Troponin C, a calcium-sensing muscle protein, posed a problem of mixed chemistry: the site on this lophotrochozoan form combined greasy helical surfaces with many acidic side chains and a few lysines. A binder had to cover the former while accommodating the charges. All structures and outcomes here came from computational prediction, and real binding may differ.

Target sequence: ATEVFKKFDKRGQDKISTNDLGPAFRALNLTIKPDLLKEWADQVDDDATGFIDLKGFLIVYGKKLQDDQDEKDLREAFRVLDKNRRGEIDVEDLRWILKSLGDDLTEEEIDEMIRDTDTDGSGFVDFDGKFSAT

The starting design, a 74-residue minibinder, made most of its contacts through its first helix.

Starting sequence: SKAMRRRELKRRWEVYFFKFLAYYVFYLELKKNAEDNGDDSDEVKKKLAELKKKLRELRAKMKEYKKKLKEVDQ

Co-folded model of the target and the binder:
């Protein structure tokens, strides 16, 4: 990642334009949605200078790598949990798993966990709509 | 921002929550298969212990991020 930053830092001033972040990450074979890239760039460019130093670039790079790993982890978990292979998880299957733990989870604690994942109250957790990378 | 921090923490909690559930399914399947076949080997015992350790770690992470979410909401 440092090598790509230096290629875009044409003046050698330890900064690149935030407009170059998309192309710089594409040179690393990483694609970040423009809205998310803007959010992450704003986090490291506190003064809205329009520029990012190497430290800020590596922070955004780390966020992208974590986000990709998170999506991979969620996709793998959903594959295990989606027993019916419908691209969604029935909330009652989640409830059954949580009750099977035998770890003194109260019904109220289980209900809270389910509410935190089934935010639209549909009774299903949809992989494509909830956990797909975007 | 507070909204962005909350979203990041919620994402972390969700990742650990679903990983925990998936590893728990793996643990139950291995345990059942070992019981059904009478497999009391040291290899199976070690793998079950490793999975239990992983489950405790994942549960601890879930609780950590749930606590952080409650702190942000305060």
């Amino acid at each position: 990642a440092t090598e790509v930053f230096k290629k875009f830092d044409k003046r050698g001033q330890d900064k690149i334009s935030t407009n170059d972040l998309g192309p710089a990450f594409r040179a690393l074979n990483l694609t970040i949605k423009p809205d998310l890239l803007k959010e992450w760039a704003d986090q490291v460019d506190d003064d809205a200078t329009g520029f990012i130093d190497l430290k800020g670039f590596l922070i955004v790079y780390g966020k992208k790598l974590q986000d990709d790993q998170d999506e991979k982890d969620l996709r793998e978990a959903f594959r295990v949990l989606d027993k019916n292979r419908r691209g969604e998880i029935d909330v009652e299957d989640l409830r059954w798993i949580l009750k099977s733990l035998g770890d003194d989870l109260t019904e109220e604690e289980i209900d809270e966990m389910i509410r935190d994942t089934d935010t639209d109250g549909s009774g299903f957790v949809d992989f494509d709509g909830k956990f797909s990378a975007t | 921002s507070k909204a962005m921090r909350r979203r990041e923490l919620k994402r972390r909690w969700e990742v650990y929550f679903f990983k925990f559930l998936a590893y728990y399914v793996f643990y139950l399947e291995l345990k059942k298969n070992a019981e059904d076949n009478g497999d009391d080997s040291d290899e199976v015992k070690k793998k079950l212990a490793e999975l239990k350790k992983k489950l405790r770690e994942l549960r601890a992470k879930m609780k950590e991020y749930k606590k952080k979410l409650k702190e942000v909401d305060q």

## Position 24

Mutating binder tyrosine 24 to tryptophan was predicted to be tolerated. The larger ring still lay against target Ser100 and Leu101 and hydrogen-bonded to Ser100, but gave up Ile97 and the bond to Leu101's backbone. The starting design remained the current lead.

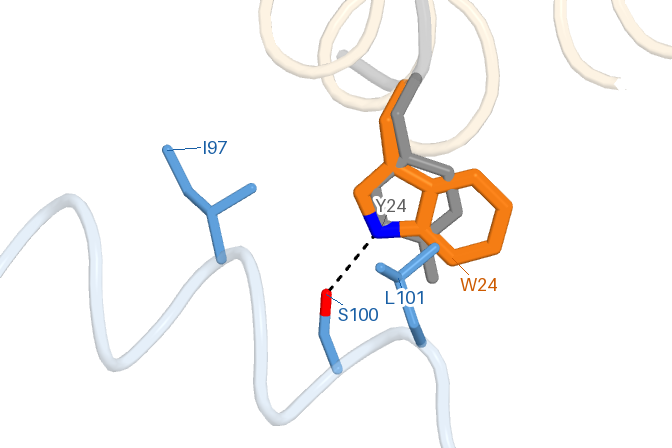
Tyrosine 24 (gray) to tryptophan (orange), beside target Ile97, Ser100 and Leu101 (blue). Each close-up shows one of several predicted models, with close polar atoms joined by dashes; a bond that most other predictions lack is treated as absent in the text.

## Positions 4 and 11

Changing methionine 4 to phenylalanine and arginine 11 to glutamine gave a better predicted binder. Phe4 added target Leu36 and Trp40 to methionine's contacts with Glu39 and Gln43. Gln11 replaced a salt bridge to target Asp67 with a hydrogen bond and reached Phe131. Either mutation could have been responsible, and both entered the current lead.

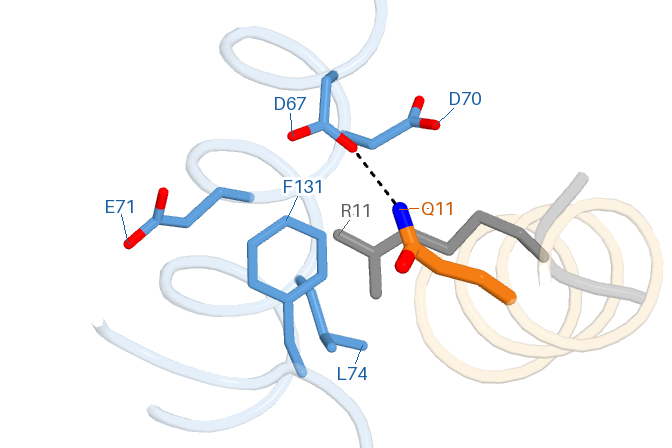
Arginine 11 to glutamine, near target Asp67, Asp70 and Phe131.

## Position 10

Lysine 10 to arginine was expected to hurt. Lysine had hydrogen-bonded to the backbone of target Asp116, whereas arginine only grazed Asp116 and Thr119. Keeping the charge apparently could not replace that bond, and the candidate was dropped.

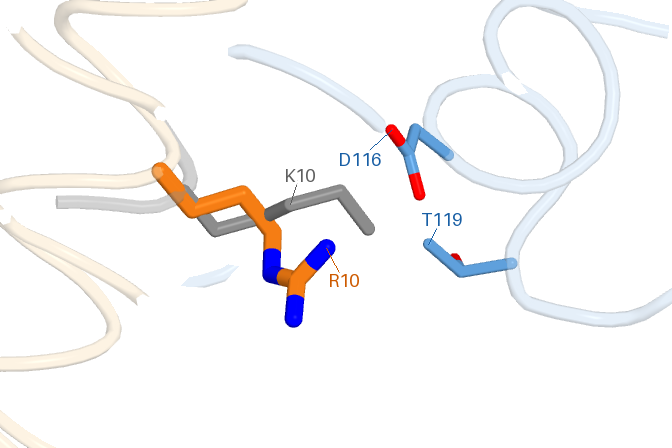
Lysine 10 to arginine, near target Asp116 and Thr119.

## Position 14

Glutamate 14 to asparagine was predicted to be advantageous. Asparagine stayed against target Lys130 but lost the salt bridge, which hardly explained a gain. Elsewhere, binder Phe20 reached target Leu98, Leu21 reached Leu94, and Lys52 paired with Asp104, so the benefit may have been indirect. This candidate became the current lead.

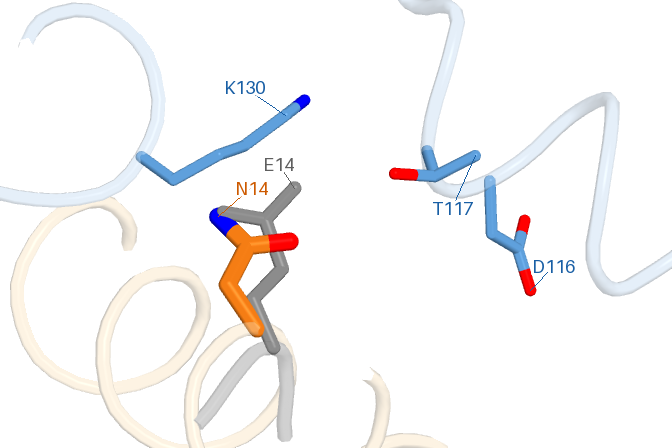
Glutamate 14 to asparagine, with target Asp116, Thr117 and Lys130.

## Position 8

Glutamate 8 to methionine made no clear predicted difference. Hydrogen bonds to target Trp40 and Gln43 and a salt bridge to Lys63 gave way to a faint touch on Asp67, suggesting that those polar links contributed little overall. Glutamate was retained.

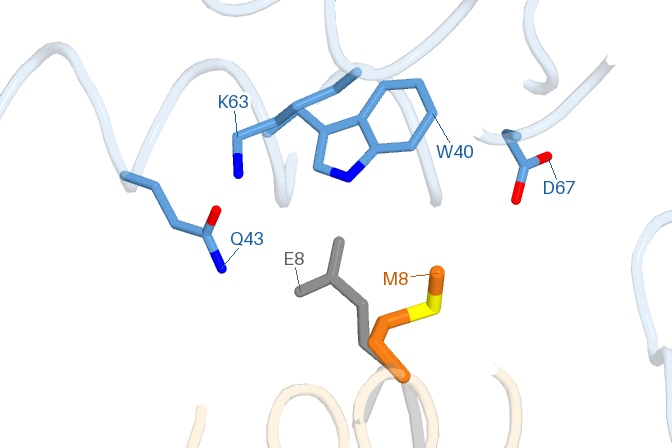
Glutamate 8 to methionine, among target Trp40, Gln43, Lys63 and Asp67.

## Position 20

Replacing phenylalanine 20 with glutamate was predicted to be tolerated. The ring had rested on target Leu98 and Leu105, while glutamate merely brushed Leu101. Binder Gln11 gained a hydrogen bond to target Asp70, but two salt bridges elsewhere disappeared. The contacts did not explain this tolerance, and the current lead stood.

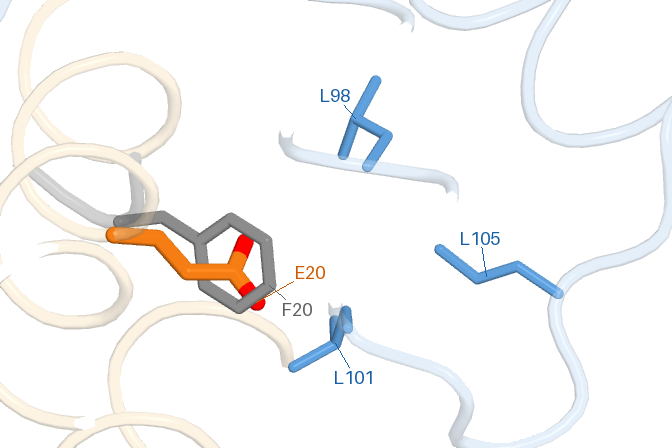
Phenylalanine 20 to glutamate, near target Leu98, Leu101 and Leu105.

## Positions 15 and 18

Valine 15 to leucine with phenylalanine 18 to methionine brought a large predicted loss. Valine had touched target Asp70, and phenylalanine had nestled among Leu74, Phe78, Leu81, Leu94, Val125 and Lys130. The mutant could not be placed reliably, leaving its contacts unknown. Losing a well-enclosed ring was a plausible cause, but leucine could also have contributed. Neither was kept.

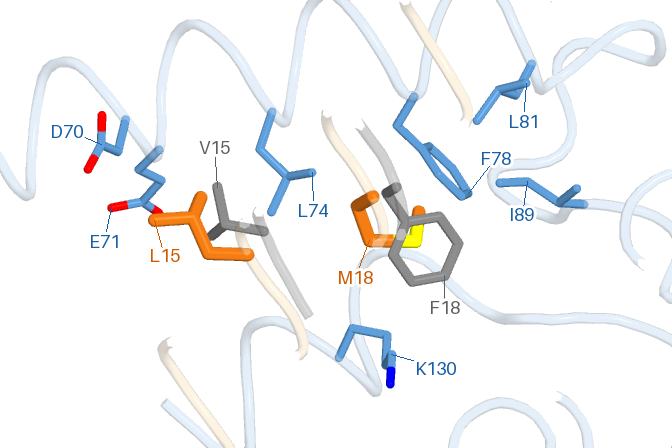
Valine 15 to leucine and phenylalanine 18 to methionine, with target Asp70, Leu74, Phe78 and Leu81.

## Position 26

Phenylalanine 26 to tyrosine was expected neither to help nor to hurt. Phenylalanine had leaned on target Val80, while tyrosine found no consistent partner, so this contact seemed peripheral. The current lead was unchanged.

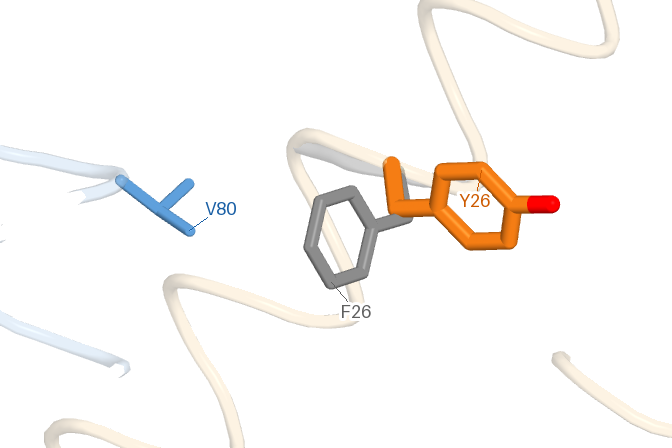
Phenylalanine 26 to tyrosine, beside target Val80.

## Position 24

Tyrosine 24 to glutamine produced a predicted gain. Glutamine kept contact with target Ile97 and Leu101 and hydrogen-bonded to Ser100, replacing tyrosine's backbone bonds. Binder Phe20 also reached target Leu101. Since tryptophan had bonded to Ser100 without benefit, glutamine's slimmer shape may have mattered. The mutation joined the current lead.

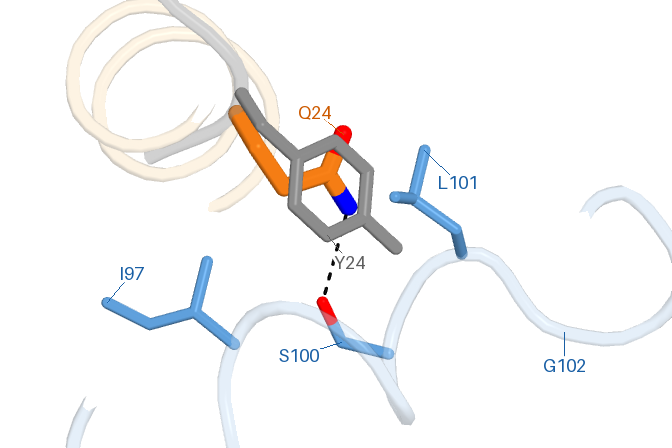
Tyrosine 24 to glutamine, with target Ile97, Ser100 and Leu101.

## Positions 15 and 59

Together, valine 15 to alanine and arginine 59 to valine were predicted to be severely damaging. Alanine lost hold of target Asp70. On the second helix, Val59 lacked arginine's salt bridge to target Glu109 and scarcely reached Leu105. Binder Gln11 and Asn14 lost contacts too, and new ones elsewhere apparently did not compensate. The blame could not be divided, and both mutations were discarded.

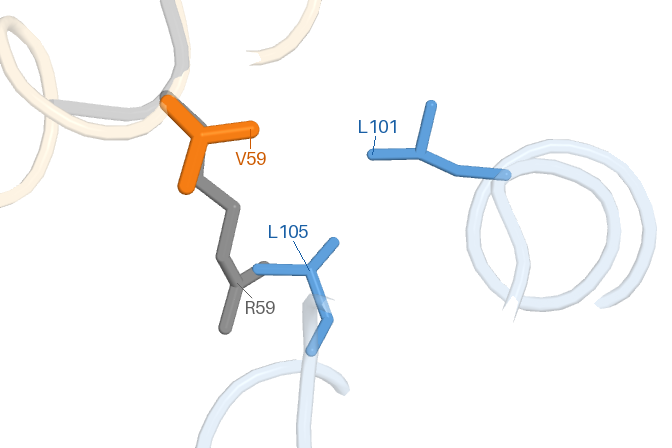
Arginine 59 to valine near target Leu101 and Leu105, with the earlier binder superimposed.

## Position 21

Leucine 21 to methionine was predicted to be tolerated. Both side chains contacted target Leu81, Leu94, Ile97 and Leu98, suggesting that this greasy patch accepted either shape. Leucine stayed.

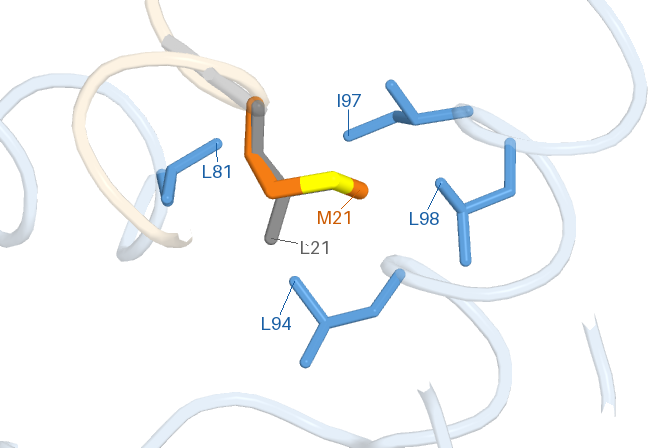
Leucine 21 to methionine, among target Leu81, Leu94, Ile97 and Leu98.

## Position 17

Phenylalanine 17 to leucine yielded a poorer predicted binder. The ring had spanned target Leu98, Met113 and Thr117, but leucine touched only Thr117. Reach probably mattered as well as hydrophobicity, and phenylalanine was kept.

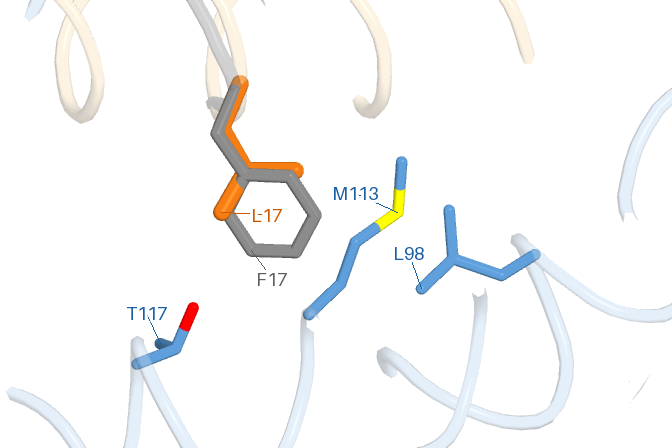
Phenylalanine 17 to leucine, with target Leu98, Met113 and Thr117.

## Position 12

Arginine 12 to asparagine was expected to hurt badly. Arginine had lain against target Gln66 and formed a salt bridge with Asp70; the short, neutral asparagine held neither. The binder shifted, and its Phe4 left target Leu36, Glu39 and Trp40. Arginine may therefore have anchored this end of the helix. The candidate was rejected.

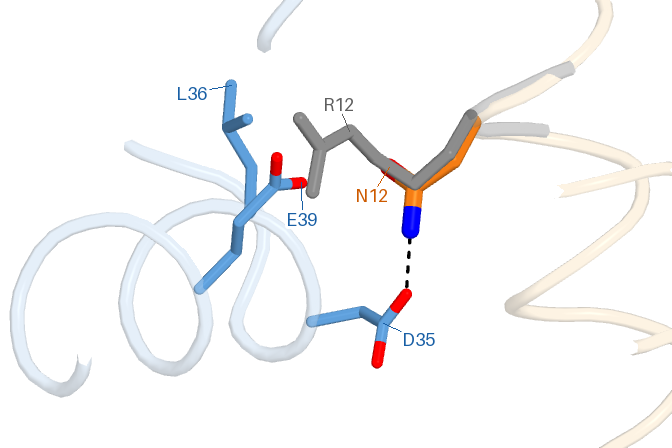
Arginine 12 to asparagine, with target Asp35, Leu36 and Glu39 drawn and the earlier binder superimposed.

## Position 10

Lysine 10 to histidine came out neutral in the prediction. Unlike arginine, histidine preserved the hydrogen bond to target Asp116's backbone, suggesting that the bond mattered more than a full positive charge. The current lead kept lysine.

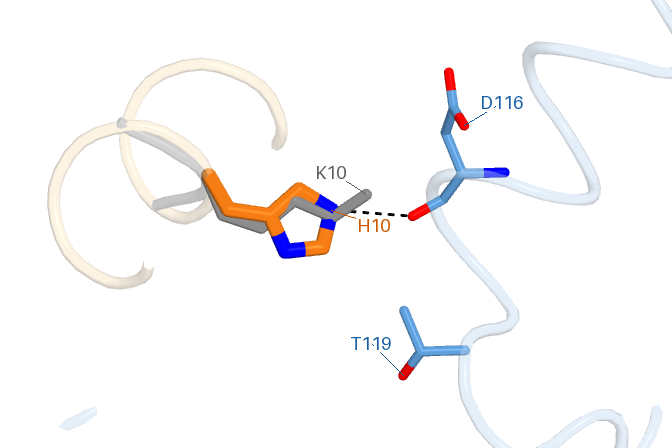
Lysine 10 to histidine, near target Asp116 and Thr119.

## Positions 24 and 66

Glutamine 24 to tyrosine with lysine 66 to glutamate made a much poorer predicted binder. Tyrosine regained its backbone bonds to target Ser100 and Leu101, but had already fared worse than glutamine. Glu66 lost lysine's salt bridges to target Glu112 and Asp116. Repulsion from those acids probably deepened the loss, although this mutation was never tried alone. Neither was adopted.

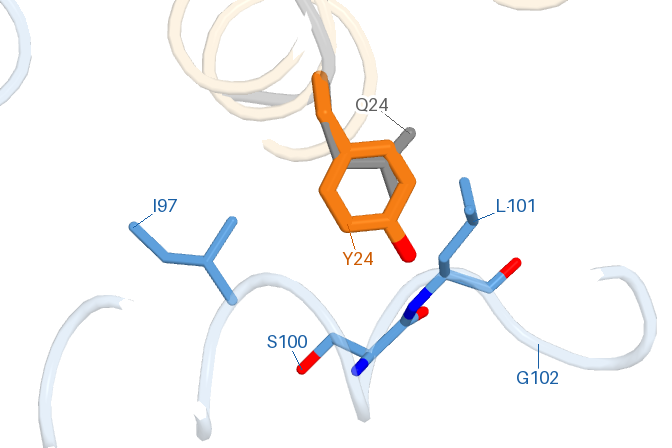
Glutamine 24 to tyrosine, with target Ile97, Ser100 and Leu101.

## Position 24

Glutamine 24 to phenylalanine was predicted to be damaging. The ring touched target Ile97 and Leu101 but could not hydrogen-bond to Ser100, and binder Phe20 lost its contact with target Leu101. This again suggested a preference for a slim, polar side chain, and glutamine remained.

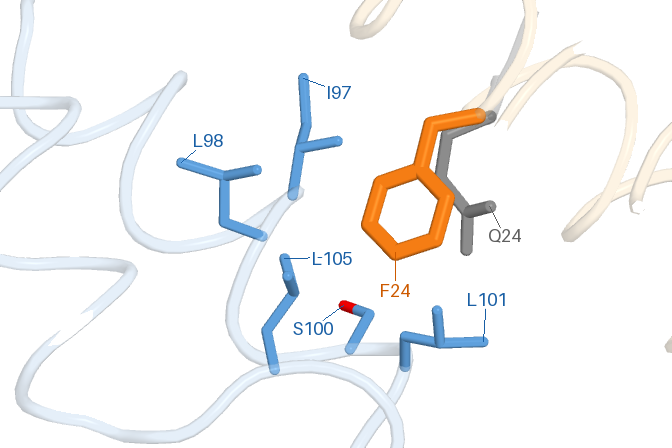
Glutamine 24 to phenylalanine, near target Ile97, Ser100 and Leu101.

## What the predictions favored

The best design carried Phe4, Gln11, Asn14 and Gln24. It was a far better predicted binder than the start, with a confidently modelled interface.

Final sequence: SKAFRRRELKQRWNVYFFKFLAYQVFYLELKKNAEDNGDDSDEVKKKLAELKKKLRELRAKMKEYKKKLKEVDQ

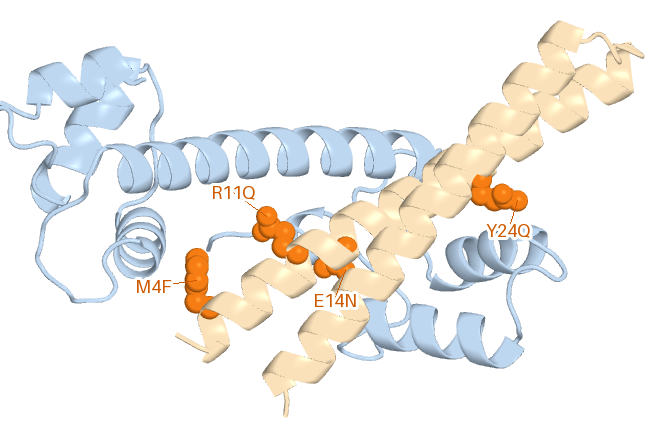
The final complex, with the target pale blue, the binder pale orange and mutated side chains as orange spheres.

The predictions favored a hydrophobic core on the binder's first helix: phenylalanine at 17, leucine or methionine at 21, and probably phenylalanine at 18. Around it, they favored Arg12 against target Asp70, a side chain at 10 that bonded to Asp116's backbone, and neutral amides at 14 and 24. Phe4 and Gln11 were supported only as a pair. Binder Arg59 and Lys66 complemented target acids, though they and Val15 were changed only in double mutants.

Positions 8, 20 and 26 each accepted a substitution without benefit. The changes to avoid were shortening the side chains at 12 or 17, placing arginine at 10 or a ring in place of Gln24, and probably removing positive charge from 59 or 66.